Client: The target is a ribbon-helix-helix CopG domain-containing protein from Candidatus Kerfeldbacteria.

Target sequence: MRIYLHDNKTQGRLERLCKRAGLEVLTHEEVMTRDTMPEGVNFFLDQVDALILEVTNPTQEIYFVLAQAMLTNKPTLCLYAKNQTPQELISYVKRRPAPRPIKTFSYTGATLIRSLTDFLIRQDPDQLEYDDIPSIKYTVRLTPKVDRYLKWISQQKKMNKADFLRDLLTTMAVEDPDFKDLKAPNSDTSAGK

Starting binder: MSEEERRKIRRELYEEYLRESAKLFIKYLKEAAESDPEEAEKEYKKEQEELNKRYREKVKKYL

The predicted pose of the binder on its target:
Amino acid sequence: MRIYLHDNKTQGRLERLCKRAGLEVLTHEEVMTRDTMPEGVNFFLDQVDALILEVTNPTQEIYFVLAQAMLTNKPTLCLYAKNQTPQELISYVKRRPAPRPIKTFSYTGATLIRSLTDFLIRQDPDQLEYDDIPSIKYTVRLTPKVDRYLKWISQQKKMNKADFLRDLLTTMAVEDPDFKDLKAPNSDTSAGK
Amino acid sequence: MSEEERRKIRRELYEEYLRESAKLFIKYLKEAAESDPEEAEKEYKKEQEELNKRYREKVKKYL
Repeated sequence: MRIYLHDNKTQGRLERLCKRAGLEVLTHEEVMTRDTMPEGVNFFLDQVDALILEVTNPTQEIYFVLAQAMLTNKPTLCLYAKNQTPQELISYVKRRPAPRPIKTFSYTGATLIRSLTDFLIRQDPDQLEYDDIPSIKYTVRLTPKVDRYLKWISQQKKMNKADFLRDLLTTMAVEDPDFKDLKAPNSDTSAGK
Repeated sequence: MSEEERRKIRRELYEEYLRESAKLFIKYLKEAAESDPEEAEKEYKKEQEELNKRYREKVKKYL
């Protein structure tokens, strides 16, 4: 599945999440830097299956792209930061009787992944590459000794604790010959790409 | 005219087109909120199509 991504706020986090989910990503920067502007914006809408727009502070470009998506009935996810609701835009989308192509989600750092996953499943429910989106929560009690190590190693590697734990387990799974031999073809989950 | 000059003019035309398109969409949002959304959408589609035609005619001169 190929998507158009417009993101001026998350500093590349949305792009990384989309690529980890196995999506082909066409970014706003790529569209604007190619000598394809003579065909206009409509040409890139034909090249993608869906749009993902970060709309917390909507620019003229966001309004233009959203207008084109509505005119072409292109599936669109509008994401905005919790407590920074773009009131005018959201009031319009909420007033339309369930416009099929446009979904809006208020996100936090913790909920962004779920919002993205929920949208993508609706577009392609059989997409196995969503397995690489960290969407499953386990809760485990750690000893104080293990917690001290996790704090220390996270600082040494300049990673948050969750990223370190995921990387560690991914490495163990990749190197475990019994896991690969017992599984059907799996999505590429390597963090070390 | 050089290809570099043509690209610059095309970029300027595209940026103007973006600004005008955004204004039309904001006008549509206001009209849909204050009156009949279906009628506002029909008027918006008509105005946007005319703008697209003008933009394509302008940019064609610099291809």

Consultant: All structures and outcomes here are computed, so they are plausible estimates rather than measurements.

Client: In the binder, take Arg19 to Phe and Tyr28 to Glu. Arg19 rests against target Gln60, while Tyr28 touches target Met70 and hydrogen-bonds to Tyr92. Would this design be preferred over the starting one?

Consultant: No, the start is predicted to bind better and remains the incumbent. The variant has no reliable pose. Losing the tyrosine's contacts may hurt, but either substitution could be responsible.

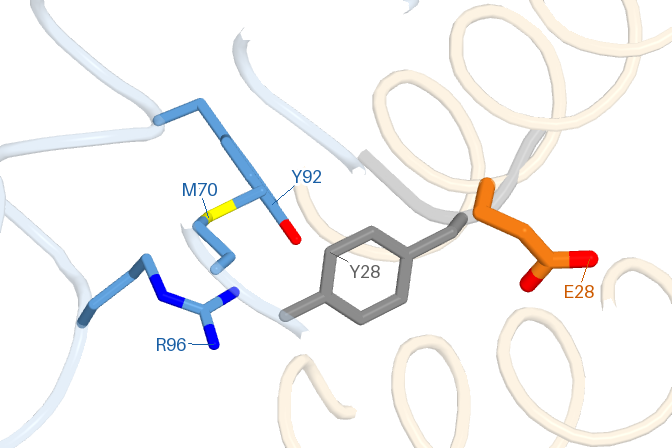
Tyr28 to Glu near target Met70, Tyr92 and Arg96, with the old side chain gray, the new one orange and target residues blue. In every panel, a dashed line is a polar contact in that particular model; the text follows the consensus of the predictions, so the two can differ.

Client: Suppose Lys30 to Arg and Val59 to Ile are present. Lys30 grazes target Glu88, and Val59 sits against target Pro38. Does the binder become poorer?

Consultant: No, it is predicted to be about as good, and the incumbent stays. Both substitutions conserve the chemistry, which may be why, though the pose is too uncertain to assign contacts.

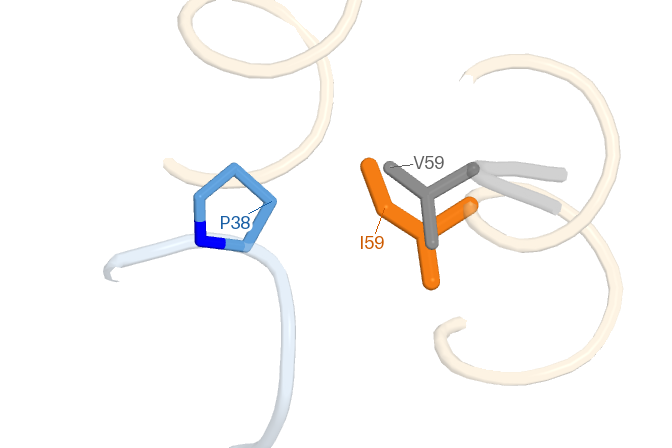
Val59 to Ile beside target Pro38.

Client: Tyr44, in the binder's second helix, only brushes target Ala67 and Leu71. Verdict on Tyr44 to Phe?

Consultant: Strongly beneficial in the prediction, so this becomes the incumbent. Phe44 packs against Ala67. Elsewhere, binder Ser21 gains a hydrogen bond to target Gln68, and binder Glu41 and Glu49 reach target Met70 and Leu71. A hydroxyl is costly to bury without a partner, so removing it probably lets the helix settle against this nonpolar patch.

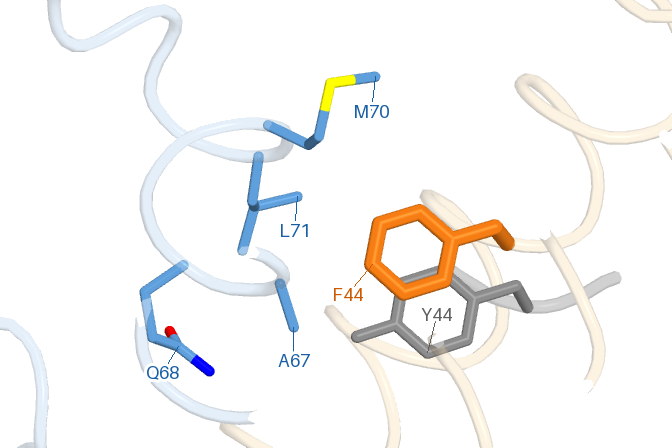
Tyr44 to Phe among target Ala67, Gln68, Met70 and Leu71.

Client: In the first helix, Ile26 touches target Tyr63, Ala32 touches target Tyr92, and Ala33 makes a backbone hydrogen bond with target Arg95. Do Ile26 to Leu, Ala32 to Val and Ala33 to Leu undermine what the incumbent does well?

Consultant: No, they are predicted to build on it, and all three are carried forward. Leu26 keeps the Tyr63 contact, Val32 lies against Tyr92 and Arg95 and takes over the backbone bond, and Leu33 reaches target Glu88 and Ser91. Larger nonpolar side chains plausibly cover surface the alanines leave open, though the credit cannot be divided.

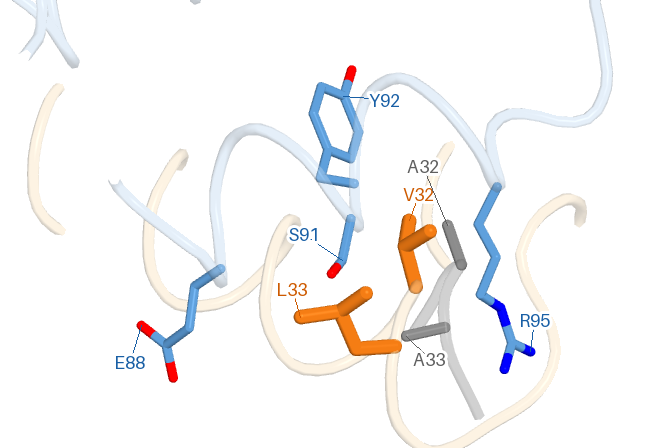
Ala32 to Val and Ala33 to Leu facing target Glu88, Ser91, Tyr92 and Arg95.

Client: With Leu33 now against target Glu88 and Ser91, would Leu33 to Asp be preferred over the incumbent?

Consultant: No, the incumbent is expected to bind better. Asp33 finds no lasting contact, and binder Phe25 and Leu29 lose target Tyr92 and Leu89, respectively. A short carboxylate probably cannot replace leucine's packing and may be repelled by Glu88.

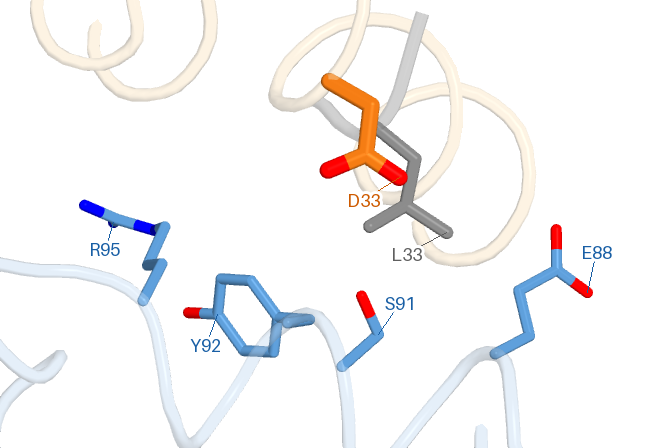
Leu33 to Asp near target Glu88, Ser91, Tyr92 and Arg95.

Client: Suppose we have Lys30 to Leu, Glu41 to Arg and Arg56 to Val. Lys30 skims target Glu88, Glu41 touches target Met70 and forms a salt bridge with Arg100, and Arg56 has no stable partner. Is the binder poorer?

Consultant: Yes, much poorer by prediction, so the incumbent stays. No dependable pose emerges. Reversing the charge at position 41 could turn attraction to Arg100 into repulsion, but the other substitutions may contribute.

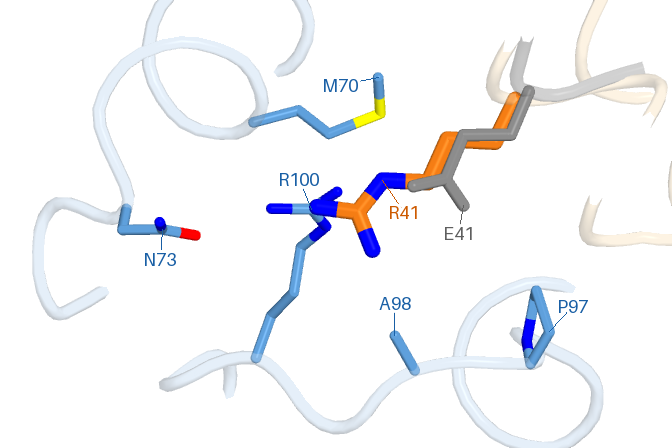
Glu41 to Arg, overlaid on the earlier design's pose, near target Met70, Pro97 and Arg100.

Client: Binder Arg7 forms a salt bridge with target Asp35. Verdict on Arg7 to Tyr?

Consultant: Neutral in the prediction, and not kept. Tyr7 only grazes target Thr33, Arg34 and Met37. Binder Arg10 also loses its bridge to Asp35, while binder Tyr17 gains a hydrogen bond to target Gln68. Those bridges seem dispensable, perhaps because water competes for charges at the interface's edge.

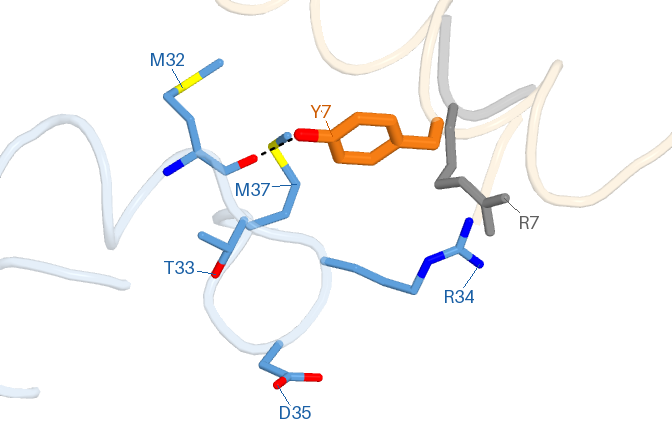
Arg7 to Tyr near target Thr33, Arg34, Asp35 and Met37.

Client: Binder Leu29 nestles against target Glu88, Leu89 and Tyr92, and binder Glu38 touches target Pro97. Do Leu29 to Glu and Glu38 to Asp undermine the incumbent?

Consultant: Yes, predicted binding suffers badly, and both are dropped. There is no trustworthy pose to inspect. The likelier cause is a negative charge placed among nonpolar groups and beside Glu88, although Asp38 is not tested alone.

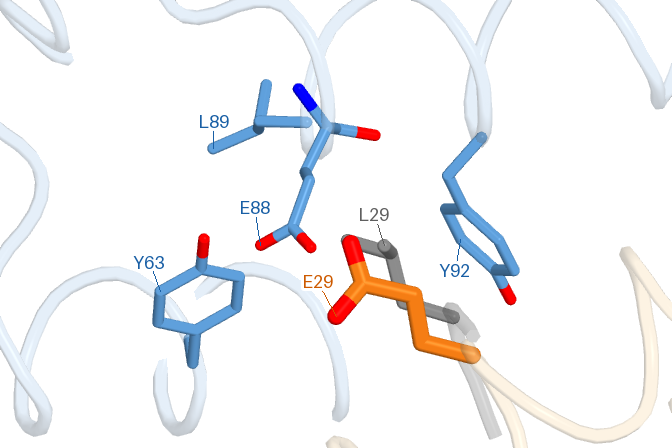
Leu29 to Glu among target Tyr63, Glu88, Leu89 and Tyr92.

Client: Would Tyr28 to Leu with Lys30 to Tyr be preferred? Tyr28 still touches target Met70 and hydrogen-bonds to Tyr92, and Lys30 lightly meets target Glu88.

Consultant: No, neither design is predicted to bind better, so the incumbent holds. Leu28 keeps contact with Tyr92 without the hydrogen bond, and Tyr30 leans on Glu88. Binder Phe25 gains target Leu89, while the bridges to target Asp35 disappear. Gains may offset losses, and position 28 apparently does not need a ring.

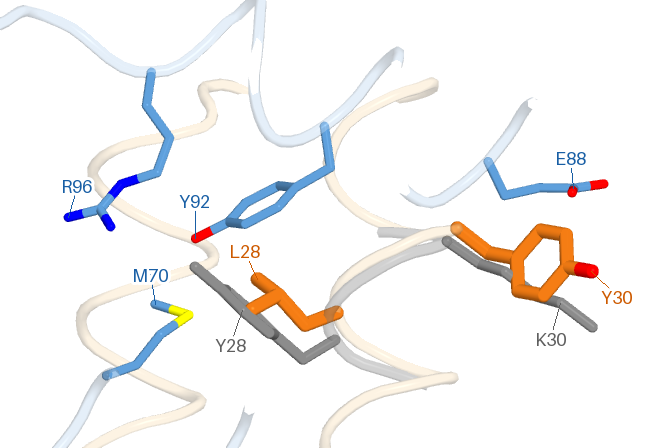
Tyr28 to Leu and Lys30 to Tyr near target Met70, Glu88, Tyr92 and Arg96.

Client: Suppose Tyr17 to Trp, Glu41 to Lys and Gln48 to Val are present. On the target, Tyr17 touches Phe64, Glu41 meets Met70 and pairs with Arg100, and Gln48 touches Leu71. Does the binder become poorer?

Consultant: Yes, far poorer in the model, and none is kept. Its placement is uncertain. A positive charge at position 41 again accompanies a large loss, but tryptophan's bulk or valine's weak helix preference could also matter.

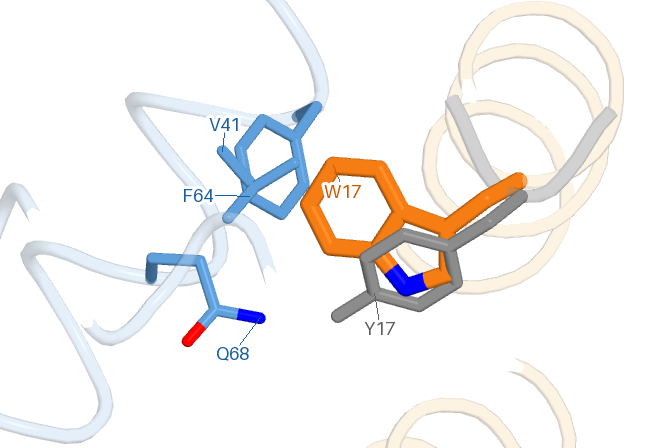
Tyr17 to Trp near target Val41, Phe64 and Gln68.

Client: Binder Tyr14 lies against target Met32, Met37 and Phe64, and Tyr28 has its contacts with target Met70 and Tyr92. Verdict on Tyr14 to Phe with Tyr28 to Asp?

Consultant: Predicted to be beneficial, making this the incumbent. Phe14 keeps the same neighbours, and dropping the hydroxyl may suit their oily surface. Asp28 still hydrogen-bonds to Tyr92 and adds a salt bridge with target Arg96, while binder Phe25 gains target Met70 and Leu89. Either substitution could supply the gain. Since Glu28 appears in a weaker design, negative charge there is no guarantee.

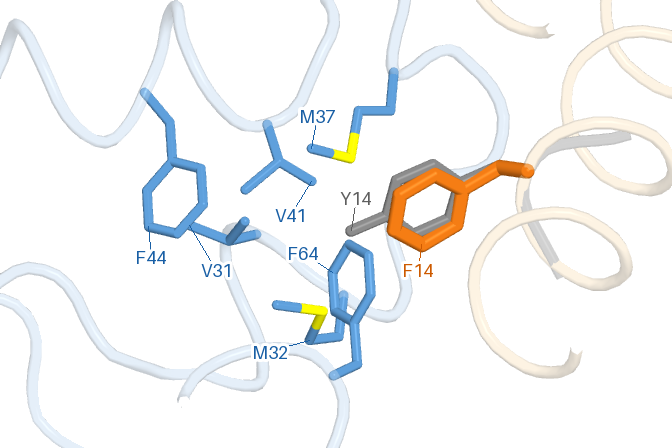
Tyr14 to Phe among target Met32, Met37, Val41 and Phe64.

Client: Binder Arg7 now just brushes target Asp35, and Glu41 rests on target Arg96. Do Arg7 to Glu and Glu41 to Pro undermine the incumbent?

Consultant: No, the design is predicted to keep pace, without replacing it. Glu7 stays marginal, and Pro41 touches target Arg96 and Pro97. Proline may be tolerated because it sits early in the second helix. An acid at position 41 does not seem essential here.

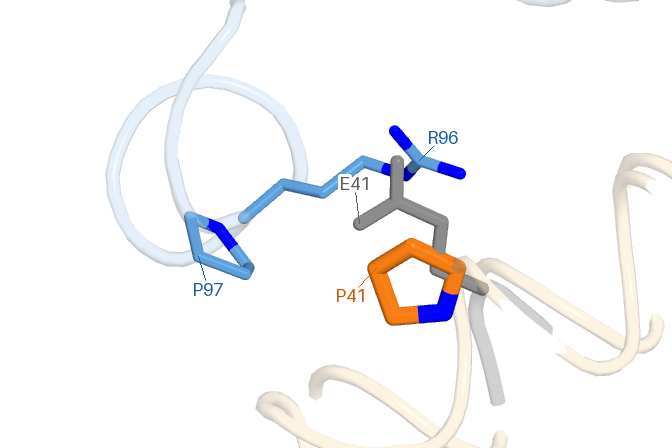
Glu41 to Pro beside target Arg96 and Pro97.

Client: Would Phe14 to Asn, Leu29 to Phe and Leu33 to Arg be preferred? Phe14 covers target Met32, Met37 and Phe64. Both leucines touch target Glu88 and Tyr92, and Leu33 also meets Ser91.

Consultant: No, the incumbent is predicted to bind far better. Asn14 trades its partners for target Val41, and Arg33 only skims target Glu88 and Arg95. Phe29 keeps its contacts and adds target Leu89. That suggests the damage comes from lost nonpolar packing at positions 14 and 33, though neither is isolated.

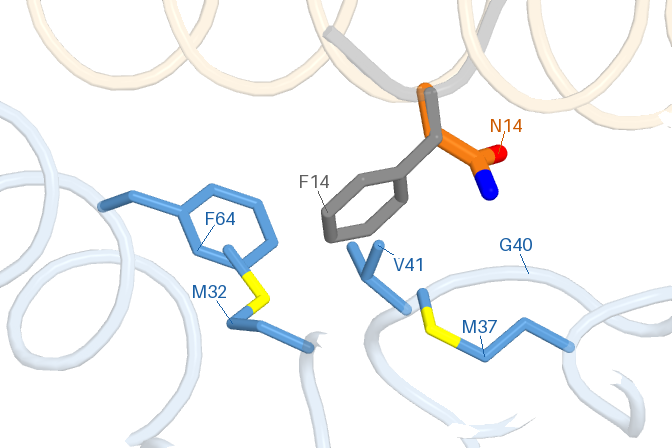
Phe14 to Asn near target Met32, Met37, Val41 and Phe64.

Client: Suppose we take Leu29 to Met, Lys45 to Arg and Arg56 to Lys. Leu29 touches target Glu88 and Tyr92, Lys45 rests on target Leu71, and Arg56 grazes target Asn42. Is the binder poorer?

Consultant: No, it is expected to be about as good, so the incumbent remains. Met29 adds target Leu89, Arg45 hydrogen-bonds to Leu71's backbone, and Lys56 has no consistent partner. Each keeps its chemical character, which may explain why the extra contacts bring no clear benefit.

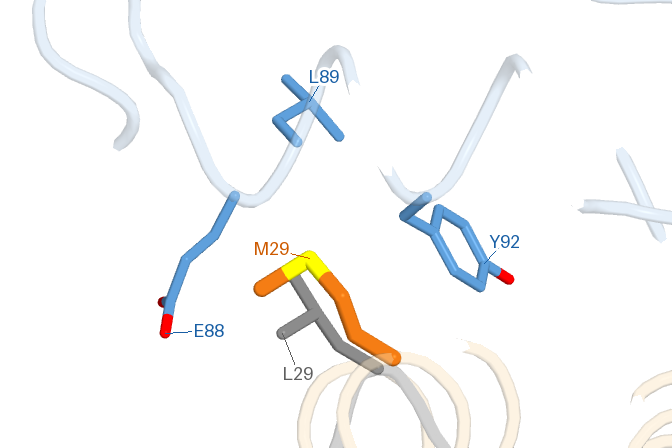
Leu29 to Met beside target Glu88, Leu89 and Tyr92.

Client: Binder Ala22 sits against target Gln60, and the terminal Leu63 has only a glancing contact with target Pro38. Verdict on Ala22 to Leu with Leu63 to Ile?

Consultant: Strongly detrimental in the prediction, and neither is kept. Leu22 reaches target Tyr63 as well as Gln60, and Ile63 settles on Pro38. However, binder Leu18 loses Gln60, Ser21 loses its bond to target Gln68, and Phe25 loses target Leu66. The larger residue at position 22 may wedge the first helix away, though the pair is not separated.

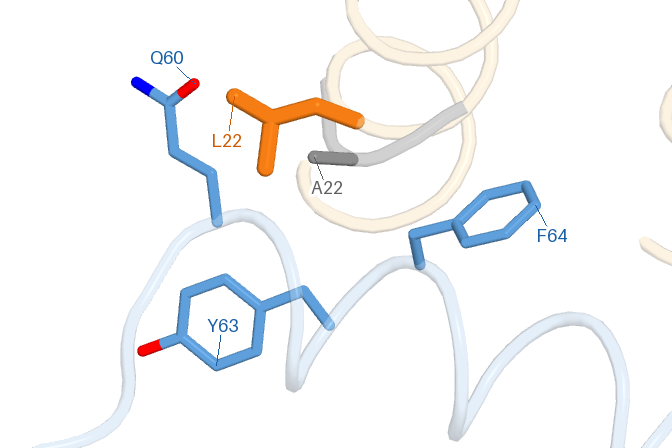
Ala22 to Leu near target Gln60, Tyr63 and Phe64.

Client: Which design is best overall?

Consultant: The one combining Tyr14 to Phe, Ile26 to Leu, Tyr28 to Asp, Ala32 to Val, Ala33 to Leu and Tyr44 to Phe. It is predicted to bind far better than the start, with a confidently modelled interface.

Final sequence: MSEEERRKIRRELFEEYLRESAKLFLKDLKEVLESDPEEAEKEFKKEQEELNKRYREKVKKYL

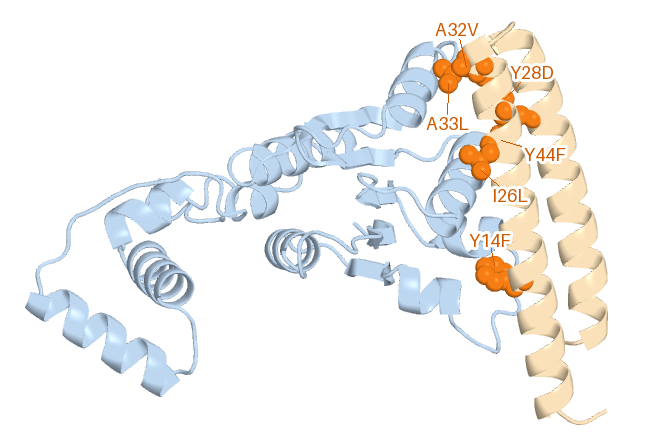
The final complex, with the target pale blue, the binder pale orange and side chains that differ from the start as orange spheres.

Client: What does this target want from a binder?

Consultant: The predictions favor a largely nonpolar face. Binder Phe14, Tyr17 and Leu18 surround target Phe64, and Phe25 sits centrally against target Tyr63, Leu66, Ala67 and Met70. Hydrophobic residues at binder positions 29, 32 and 33 cover the area around target Tyr92. The clearest single gain is Phe rather than Tyr at position 44, facing target Ala67 and Met70.

Polar contacts complete the interface: binder Ser21, Gln48 and Asn52 bond to target Gln68, and Asp28 to target Tyr92 and Arg96. Salt bridges to target Asp35 appear optional.

The predictions argue against Asp at binder position 33. Less certainly, since these come from combined substitutions, they disfavor Arg at 33, Glu at 29, a small polar residue at 14, positive charge at 41 and extra bulk at 22.